# A Nanobody on Signal Peptidase I: Reading an Interface One Mutation at a Time

The target is signal peptidase I from Actinomycetes, in a sequence that may be only one domain of the protein. Enzymes of this family cut signal peptides from exported proteins. The binder is a nanobody, a single antibody domain that grips through three loops, CDR1 to CDR3. Every structure and every binding outcome here is calculated, not observed in an experiment. Residues are numbered sequentially along each chain.

Target sequence: MDDNVYVGNAGKDAAVDRGWLLGHFKPDGDPRHSDDLEIKWGVHPRGDRRAQWVRGEERTALQVLVSGRFRVEFPGRSVVLEEQGDYVVWGRGVDHSWVAEEESVVLTVRWPSVPGYAVPQEPAGE

Starting nanobody: DVQLQESGGGLVQAGGSLRLSCAASGSTIGSLEVGWWRQAPGKEREFVARIDSDDGPNLADSVKGRFTISIDSAENTLALQMNRLKPEDTAVYYCFAAAFRGYWGQGTQVTVSS

Folding the sequences together gives this model.
Amino acid sequence: MDDNVYVGNAGKDAAVDRGWLLGHFKPDGDPRHSDDLEIKWGVHPRGDRRAQWVRGEERTALQVLVSGRFRVEFPGRSVVLEEQGDYVVWGRGVDHSWVAEEESVVLTVRWPSVPGYAVPQEPAGE
Amino acid sequence: DVQLQESGGGLVQAGGSLRLSCAASGSTIGSLEVGWWRQAPGKEREFVARIDSDDGPNLADSVKGRFTISIDSAENTLALQMNRLKPEDTAVYYCFAAAFRGYWGQGTQVTVSS
Repeated sequence: MDDNVYVGNAGKDAAVDRGWLLGHFKPDGDPRHSDDLEIKWGVHPRGDRRAQWVRGEERTALQVLVSGRFRVEFPGRSVVLEEQGDYVVWGRGVDHSWVAEEESVVLTVRWPSVPGYAVPQEPAGE
Repeated sequence: DVQLQESGGGLVQAGGSLRLSCAASGSTIGSLEVGWWRQAPGKEREFVARIDSDDGPNLADSVKGRFTISIDSAENTLALQMNRLKPEDTAVYYCFAAAFRGYWGQGTQVTVSS
């Protein structure tokens, strides 16, 4: 009988579900399964970025810098996370993008975690 | 440990097409954050494309509409279809995957002649 406790390492566990450590996409019965929030360990080489802004996002998001230098872009302002533990939170509907100015590791938390934005397989054009 | 091997580079005339492939071993490529970077002579390595868990393909503005990124789960490969190539696309193209740490392939040369 397991004790419903999972112990892991985010860097090692990020090789599954494209860096997502916790959320609706974990198996039923796993303590990492949750519909309430999802958590991602993001490893970004220098110059990594979103090419397209995220628009119309219905989730609230938190990003915490683990290491590196990571810029989060919003309409009319930007925020640079540059010390371990720097974080930013944005609510529903806030358009955003980001750039890793240096090799960075970022912990992302978003809520809620609901089906319909699971890790995509092959987009059209295979 | 994850190993990545690119293929499909070569010499092509402007306006032509190439398809790059990145084979992964040691892990399932669809389970990793993956993408393509490139490095032109005398420049820093730059982002080209990734597959985002939210939006799927995410491509740099300079290649959007011309390049397509995809995963073949059966072959365990990441592909980059490059159409309407320009001399500015000349670079070594690298496959990247994030797992325990960042892993890079050895690179494949793409040369676009005018």

How does the starting design sit? CDR1 lies along the target's Arg18, with Leu32 against Ala15 and Glu33 in a salt bridge with Lys40. CDR2 is rich in charge: the binder's Arg50 pairs with the target's Asp48, Asp52 and Asp55 pair with the target's Arg50, and Asp54 pairs with Arg59 and Arg110. In CDR3, Phe100 rests on Gly11 and Lys12. Framework residues Trp37 and Trp104 lean on Pro45. Both chains have an Arg50, so watch whose is meant.

Each trial changes the running best, which for now is this starting design.

## Arg50→Gly / Asp52→Ile

What happens if CDR2 gives up two charged side chains at once? The double mutant is predicted to bind far worse, and the running best stays. Before, the binder's Arg50 bridges to Asp48 and packs on Trp98, while Asp52 bridges to the target's Arg50. Afterwards, the model settles on no reliable placement. Neither glycine nor isoleucine can form a salt bridge, which probably matters, but the trial cannot divide the blame.

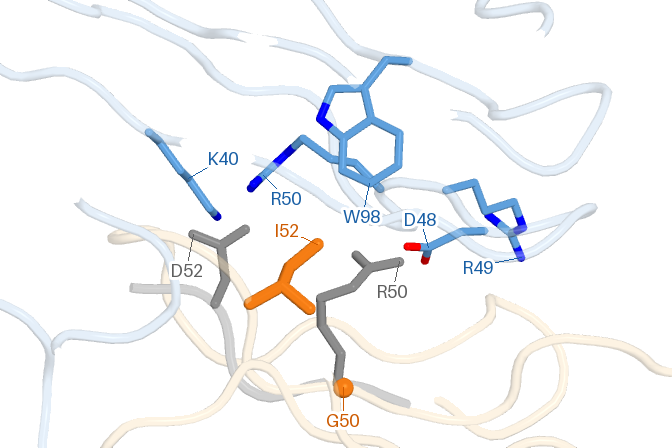
The binder's Arg50→Gly and Asp52→Ile, laid onto the earlier design's pose, with the new side chains in orange, the old in gray and target residues including Asp48, Arg50 and Trp98 in blue. Throughout, dashed lines are the polar contacts of just the one model drawn; the text goes by what most predictions agree on, which may be fewer bonds.

## Leu32→Thr / Leu59→Phe

Can CDR1 take a smaller, more polar residue while the end of CDR2 takes a larger, aromatic one? This pair is expected to be a weaker binder, so it is not carried forward. Thr32 still packs on Ala15. Leu59 only grazes Ala51 and Gln52, whereas Phe59 packs on Glu126. Ser31 gains hydrogen bonds to Ala15 and Asp17, but Asn58 loses its bond to the backbone of Ala51. That loss may contribute; the two mutations remain unseparated.

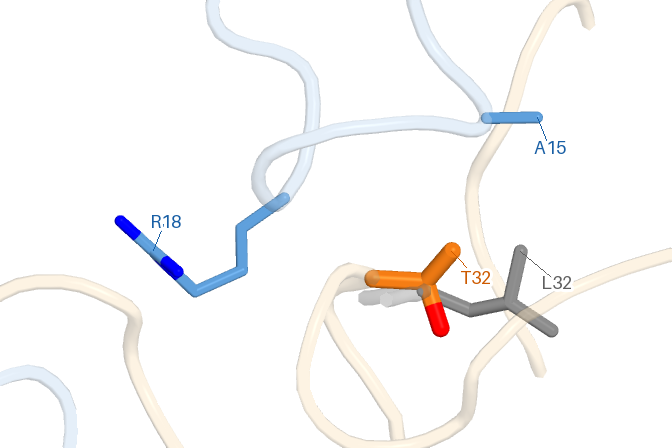
Close-up of Leu32→Thr near the target's Ala15 and Arg18.

## Gly30→His / Leu59→His

Does a histidine in CDR1, with another in CDR2, change the picture? The pair is predicted to bind about as well as the running best, which is kept. Position 30 holds Arg18 through its backbone, and that hydrogen bond survives, as one might expect when only the side chain changes. His59 keeps a slight touch on Ala51 and loses the one on Gln52, while Asn58 now packs on Ala51.

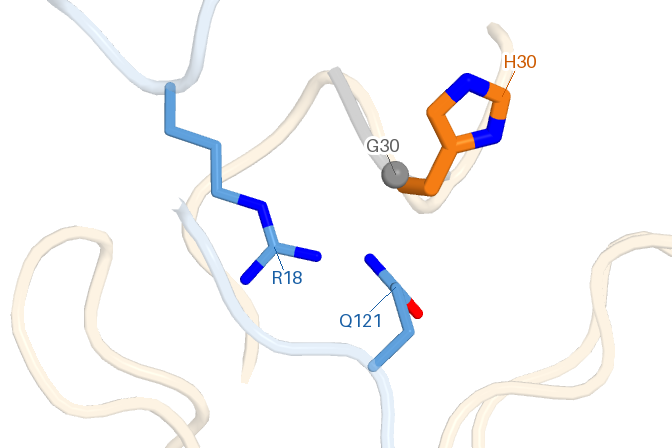
Close-up of Gly30→His, with the target's Arg18 and Gln121 drawn.

## Leu32→Met

What if Leu32 alone becomes methionine, another nonpolar side chain? It comes out level with the running best as a predicted binder, and is not adopted. Leucine packs on Ala15; methionine makes only light contact with Ala15 and Arg18. Ser31 gains a hydrogen bond to the backbone of Ala15, which may offset the looser packing.

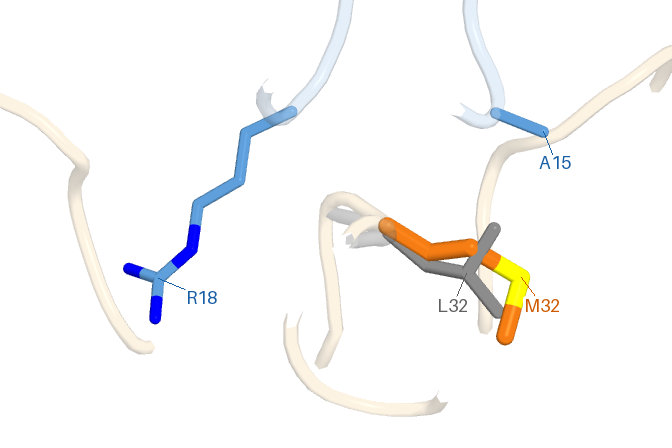
Close-up of Leu32→Met beside the target's Ala15 and Arg18.

## Arg50→Leu / Gly56→Asp

Could a greasy side chain replace the binder's Arg50, with a new acid placed at position 56? The pair is a far poorer predicted binder, and the running best stands. Arg50 had its salt bridge with Asp48 and its packing on Trp98; Gly56 had no lasting contact. The modelled complex is again too uncertain to read new contacts from. Leucine could pack but cannot answer Asp48's charge, a likely part of the problem, though Asp56 arrives at the same time.

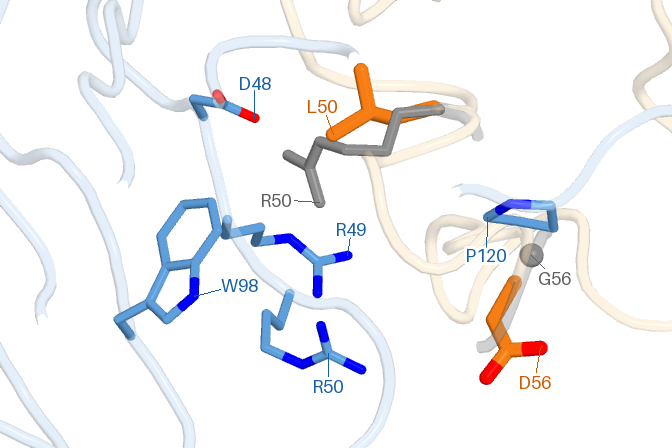
Arg50→Leu and Gly56→Asp, laid onto the earlier design's pose, near target residues including Asp48, Arg50, Trp98 and Pro120.

## Asp55→Gln

Is the salt bridge from Asp55 to the target's Arg50 worth keeping, or will a neutral side chain do? With glutamine, the nanobody is expected to be a stronger binder, and it becomes the running best. The salt bridge goes, and Gln55 packs on the target's Arg50 and Val54 instead. Ser31 gains a hydrogen bond to the backbone of Ala15, and Asn58 packs on Ala51. Less favorably, Asp54 now lies near Glu57, another acid. Glutamine's greater length may help it reach Val54, but the contacts explain the gain only in part.

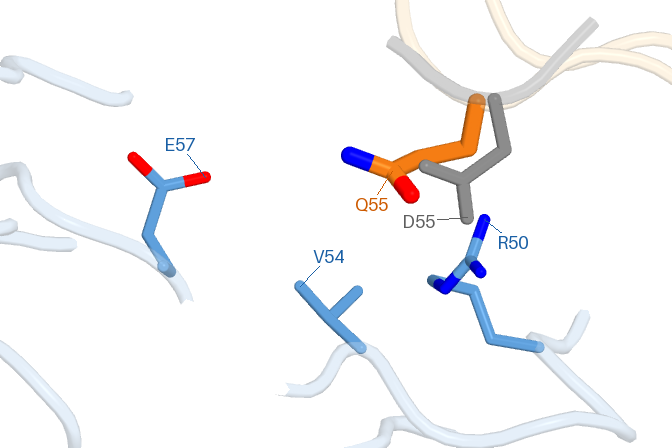
Close-up of Asp55→Gln, with the target's Arg50, Val54 and Glu57.

## Arg50→Gln / Phe100→Asn

If glutamine suits position 55, does it suit position 50, here alongside asparagine in CDR3? The double mutant is predicted to bind far worse, so Gln55 remains the only change carried. The binder's Arg50 had been bridging to Asp48 and packing on Trp98, despite lying close to the target's own Arg50. Phe100 had been packing on Gly11 and Lys12. No dependable pose emerges to show what replaces them. Glutamine is polar but uncharged, so the salt bridge must be lost; the share due to Asn100 is unknown.

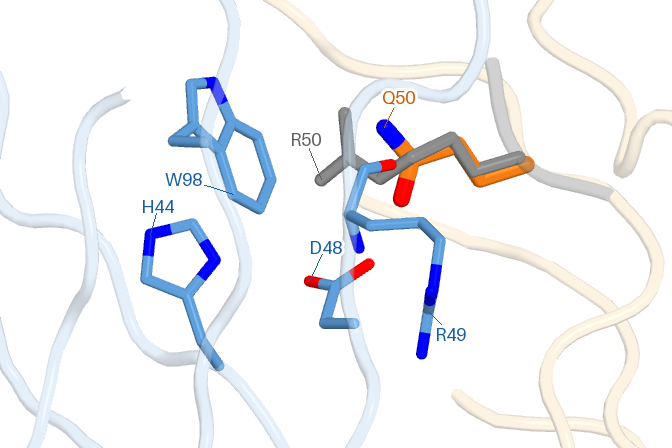
Close-up of Arg50→Gln, laid onto the earlier design's pose, near the target's His44, Asp48, Arg49 and Trp98.

## Glu33→Asp / Phe100→Trp

What do a shorter acid in CDR1 and a bigger aromatic in CDR3 do together? They make a poorer predicted binder, and neither is kept. Asp33 holds the salt bridge with Lys40 and the packing on Arg18, but no longer packs on Lys40. Trp100 keeps the backbone hydrogen bond with Gly11 and packs there, yet loses Lys12. Asn58 also stops packing on Gln52. This lost packing may explain the result, without showing which mutation is responsible.

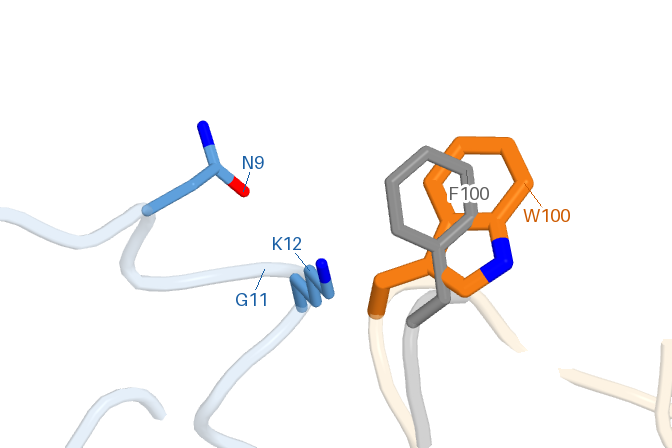
Close-up of Phe100→Trp, with the target's Asn9, Gly11 and Lys12.

## Leu32→Trp / Leu59→Val

Would a large aromatic at position 32 improve matters, with a trimmed side chain at 59? The pair is predicted to bind worse, and the running best holds. Trp32 still packs on Ala15, and residue 59 keeps its backbone hydrogen bond to Gln52. The losses fall on neighbors: Ser31 drops its bond to the backbone of Ala15, and Gln55 drops its packing on Val54. Tryptophan's bulk could be disturbing CDR1, but Val59 is a confounder.

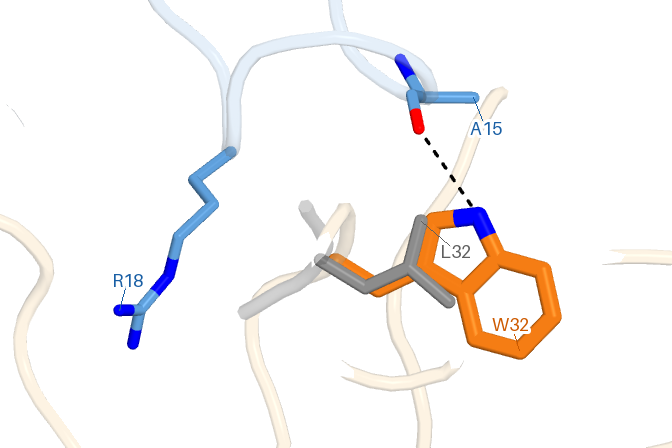
Close-up of Leu32→Trp, with the target's Ala15 and Arg18.

## Arg50→His

What does position 50 do when it changes alone, to histidine? This variant is expected to be a far weaker binder, and it is set aside. His50 makes no lasting contact, so both the salt bridge with Asp48 and the packing on Trp98 disappear. Gln55 gains a hydrogen bond to the target's Arg50 but leaves Val54, and Asn58 loses its packing on that arginine and its bond to the backbone of Gln52. Histidine is shorter and often neutral, a plausible reason it cannot stand in for arginine.

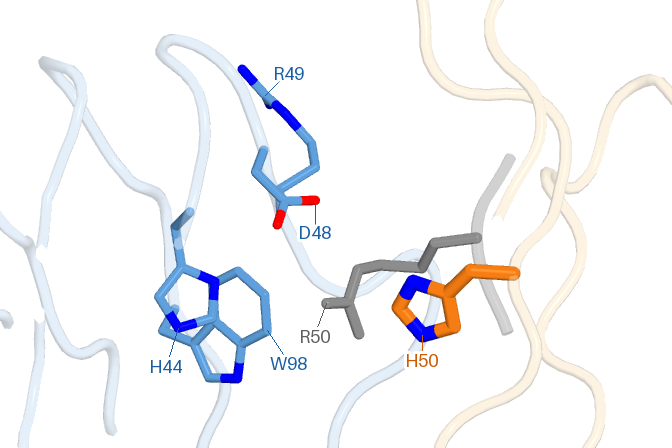
Close-up of Arg50→His, with the target's His44, Asp48, Arg49 and Trp98.

## Asp52→Glu / Asn58→Asp

Can CDR2 use a longer acid at 52 and an added acid at 58? The pair is a better predicted binder and becomes the running best, joining Gln55. Glu52 keeps the salt bridge with the target's Arg50, and its backbone gains a hydrogen bond to Arg18. Asp58 adds a second salt bridge to that same target arginine while keeping its bonds to the backbones of Ala51 and Gln52. Some CDR1 packing is lost, as Glu33 no longer packs on Arg18 or Lys40. More negative charge facing a positive residue is a reasonable explanation, for the pair as a whole.

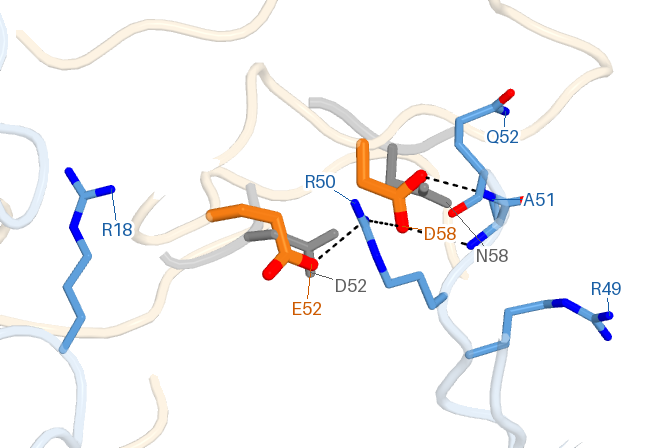
Close-up of Asp52→Glu and Asn58→Asp around the target's Arg18, Arg49, Arg50, Ala51 and Gln52.

## Leu32→Ile / Gly102→His

Does filling in a glycine of CDR3 help, when Leu32 also becomes isoleucine? The double mutant is predicted to bind worse and goes no further. Yet Gly102 barely met Val43, while His102 packs on Val43, His44, Pro45 and Glu103, and Ile32 still packs on Ala15. Glu52 does lose its backbone hydrogen bond to Arg18, but the contacts do not really account for the decline. Added contact is no guarantee of better predicted binding.

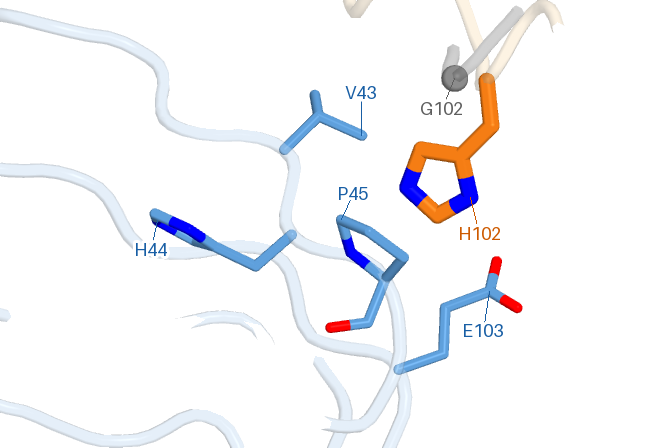
Close-up of Gly102→His, with the target's Val43, His44, Pro45 and Glu103.

## Ser53→Asn

What if Ser53 becomes a slightly larger polar residue? Predicted binding is about unchanged, and the running best keeps serine. Ser53 has a hydrogen bond to Trp20; Asn53 trades it for one to Arg18, where it also packs. One polar contact probably makes up for the other.

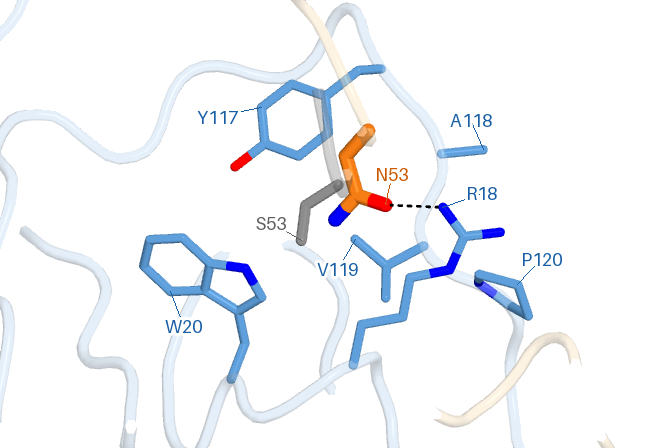
Close-up of Ser53→Asn, with target residues including Arg18, Trp20 and Tyr117.

## Glu33→Asp / Ala99→Phe

How does the shorter acid at 33 fare with a large aromatic at 99 in CDR3? This combination is expected to be a stronger binder, and both mutations join the running best. Asp33 keeps the salt bridge with Lys40 and packs on Arg18. Ala99 touched only Ala15, whereas Phe99 packs on Ala14 and Ala15. Gln55 and Ala98 also pack on Val54 and Val43. Phenylalanine's larger nonpolar surface plausibly suits the two alanines, though no trial tests it without Asp33.

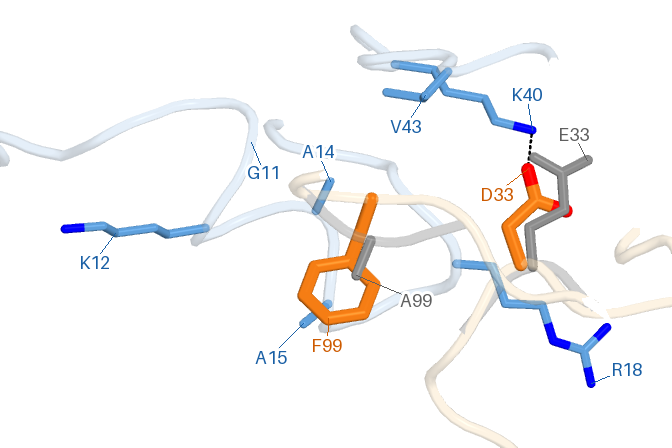
Close-up of Glu33→Asp and Ala99→Phe, with target residues including Ala14, Ala15, Arg18 and Lys40.

## Glu52→Asp / Asp58→Asn

What if positions 52 and 58 return to their original residues in this newer background? The reversal is predicted to bind worse, so Glu52 and Asp58 stay. Asp52 still bridges to the target's Arg50 but loses the backbone bond to Arg18. Asn58 cannot make a salt bridge, and its bond to the backbone of Gln52 goes too. Gln55 also loses its hydrogen bond to Arg50 and its packing on Val54. Losing charge opposite that arginine is a likely factor, and again the two positions move together.

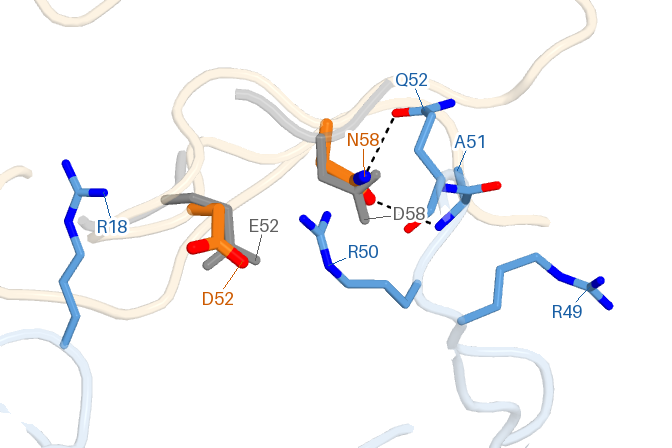
Close-up of Glu52→Asp and Asp58→Asn, with the target's Arg18, Arg49, Arg50, Ala51 and Gln52.

## Ser31→Asp

Does an acid at position 31 of CDR1 gain anything? It is about an equal predicted binder, and serine stays in the running best. Ser31's side chain bonds to the backbone of Ala15, and aspartate gives that up. The backbone pairing with Arg18 remains and extends to Asp17, which may balance the loss.

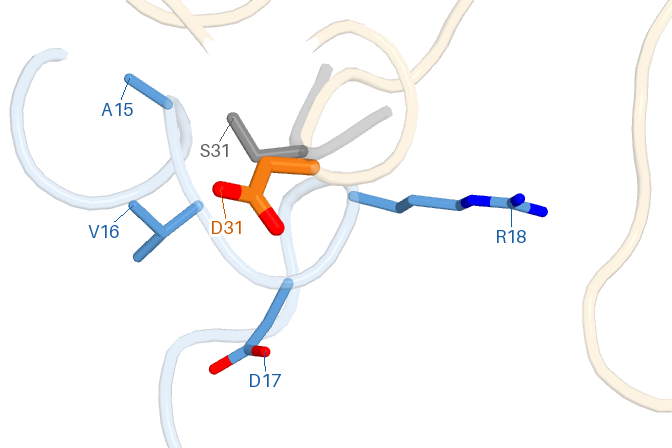
Close-up of Ser31→Asp, with the target's Ala15, Val16, Asp17 and Arg18.

## Phe100→His

Does position 100 need phenylalanine, when histidine is tried there alone? Predicted binding is roughly the same, and the running best is unchanged. His100 keeps the backbone hydrogen bond with Gly11 and packs on it, losing only the packing on Lys12. That contact seems to count for little here.

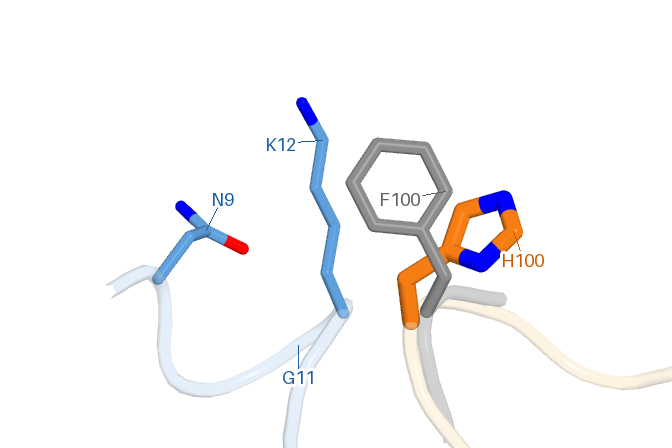
Close-up of Phe100→His, with the target's Asn9, Gly11 and Lys12.

## The Final Design

The overall best carries Asp33, Glu52, Gln55, Asp58 and Phe99, and is predicted to bind far better than the starting design.

Final nanobody: DVQLQESGGGLVQAGGSLRLSCAASGSTIGSLDVGWWRQAPGKEREFVARIESDQGPDLADSVKGRFTISIDSAENTLALQMNRLKPEDTAVYYCFAAFFRGYWGQGTQVTVSS

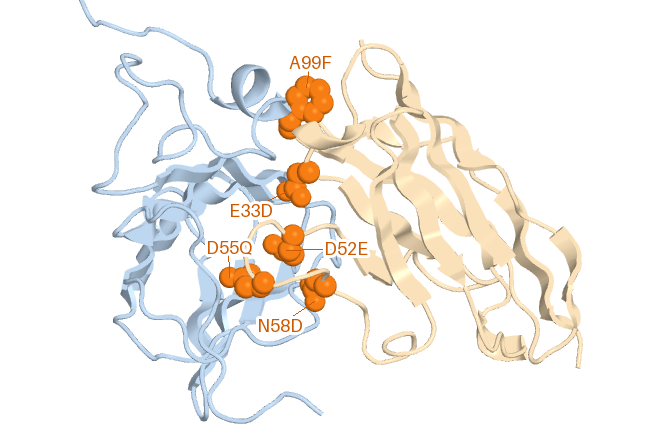
The whole final complex, with the target in pale blue, the binder in pale orange and the side chains that differ from the start as orange spheres.

## What This Target Wants from a Binder

The predictions favor, above all, arginine at binder position 50, where a long, positive side chain can meet Asp48 and Trp98. Glycine, leucine, glutamine and histidine all fare far worse there, and histidine does so alone.

Around the target's Arg50, they favor acids at 52 and 58, with glutamate and aspartate as the better-ranked pair; their separate shares are unknown. More acid is not always better, since neutral glutamine beats aspartate at 55.

Against Ala14 and Ala15, a large nonpolar side chain at 99 looks promising, but only as tested with Asp33. An acid at 33 keeps the salt bridge with Lys40 in either length, and the mixed results for aspartate leave the best length open.

At 32, leucine is a sound default: methionine matches it, while threonine, tryptophan and isoleucine appear only in weaker predicted pairs. Positions 31, 53 and 100 tolerate the single mutations tried, and 30 tolerates histidine alongside His59. Avoid removing the charge at position 50, and do not assume that extra bulk, as at 102, will pay for itself.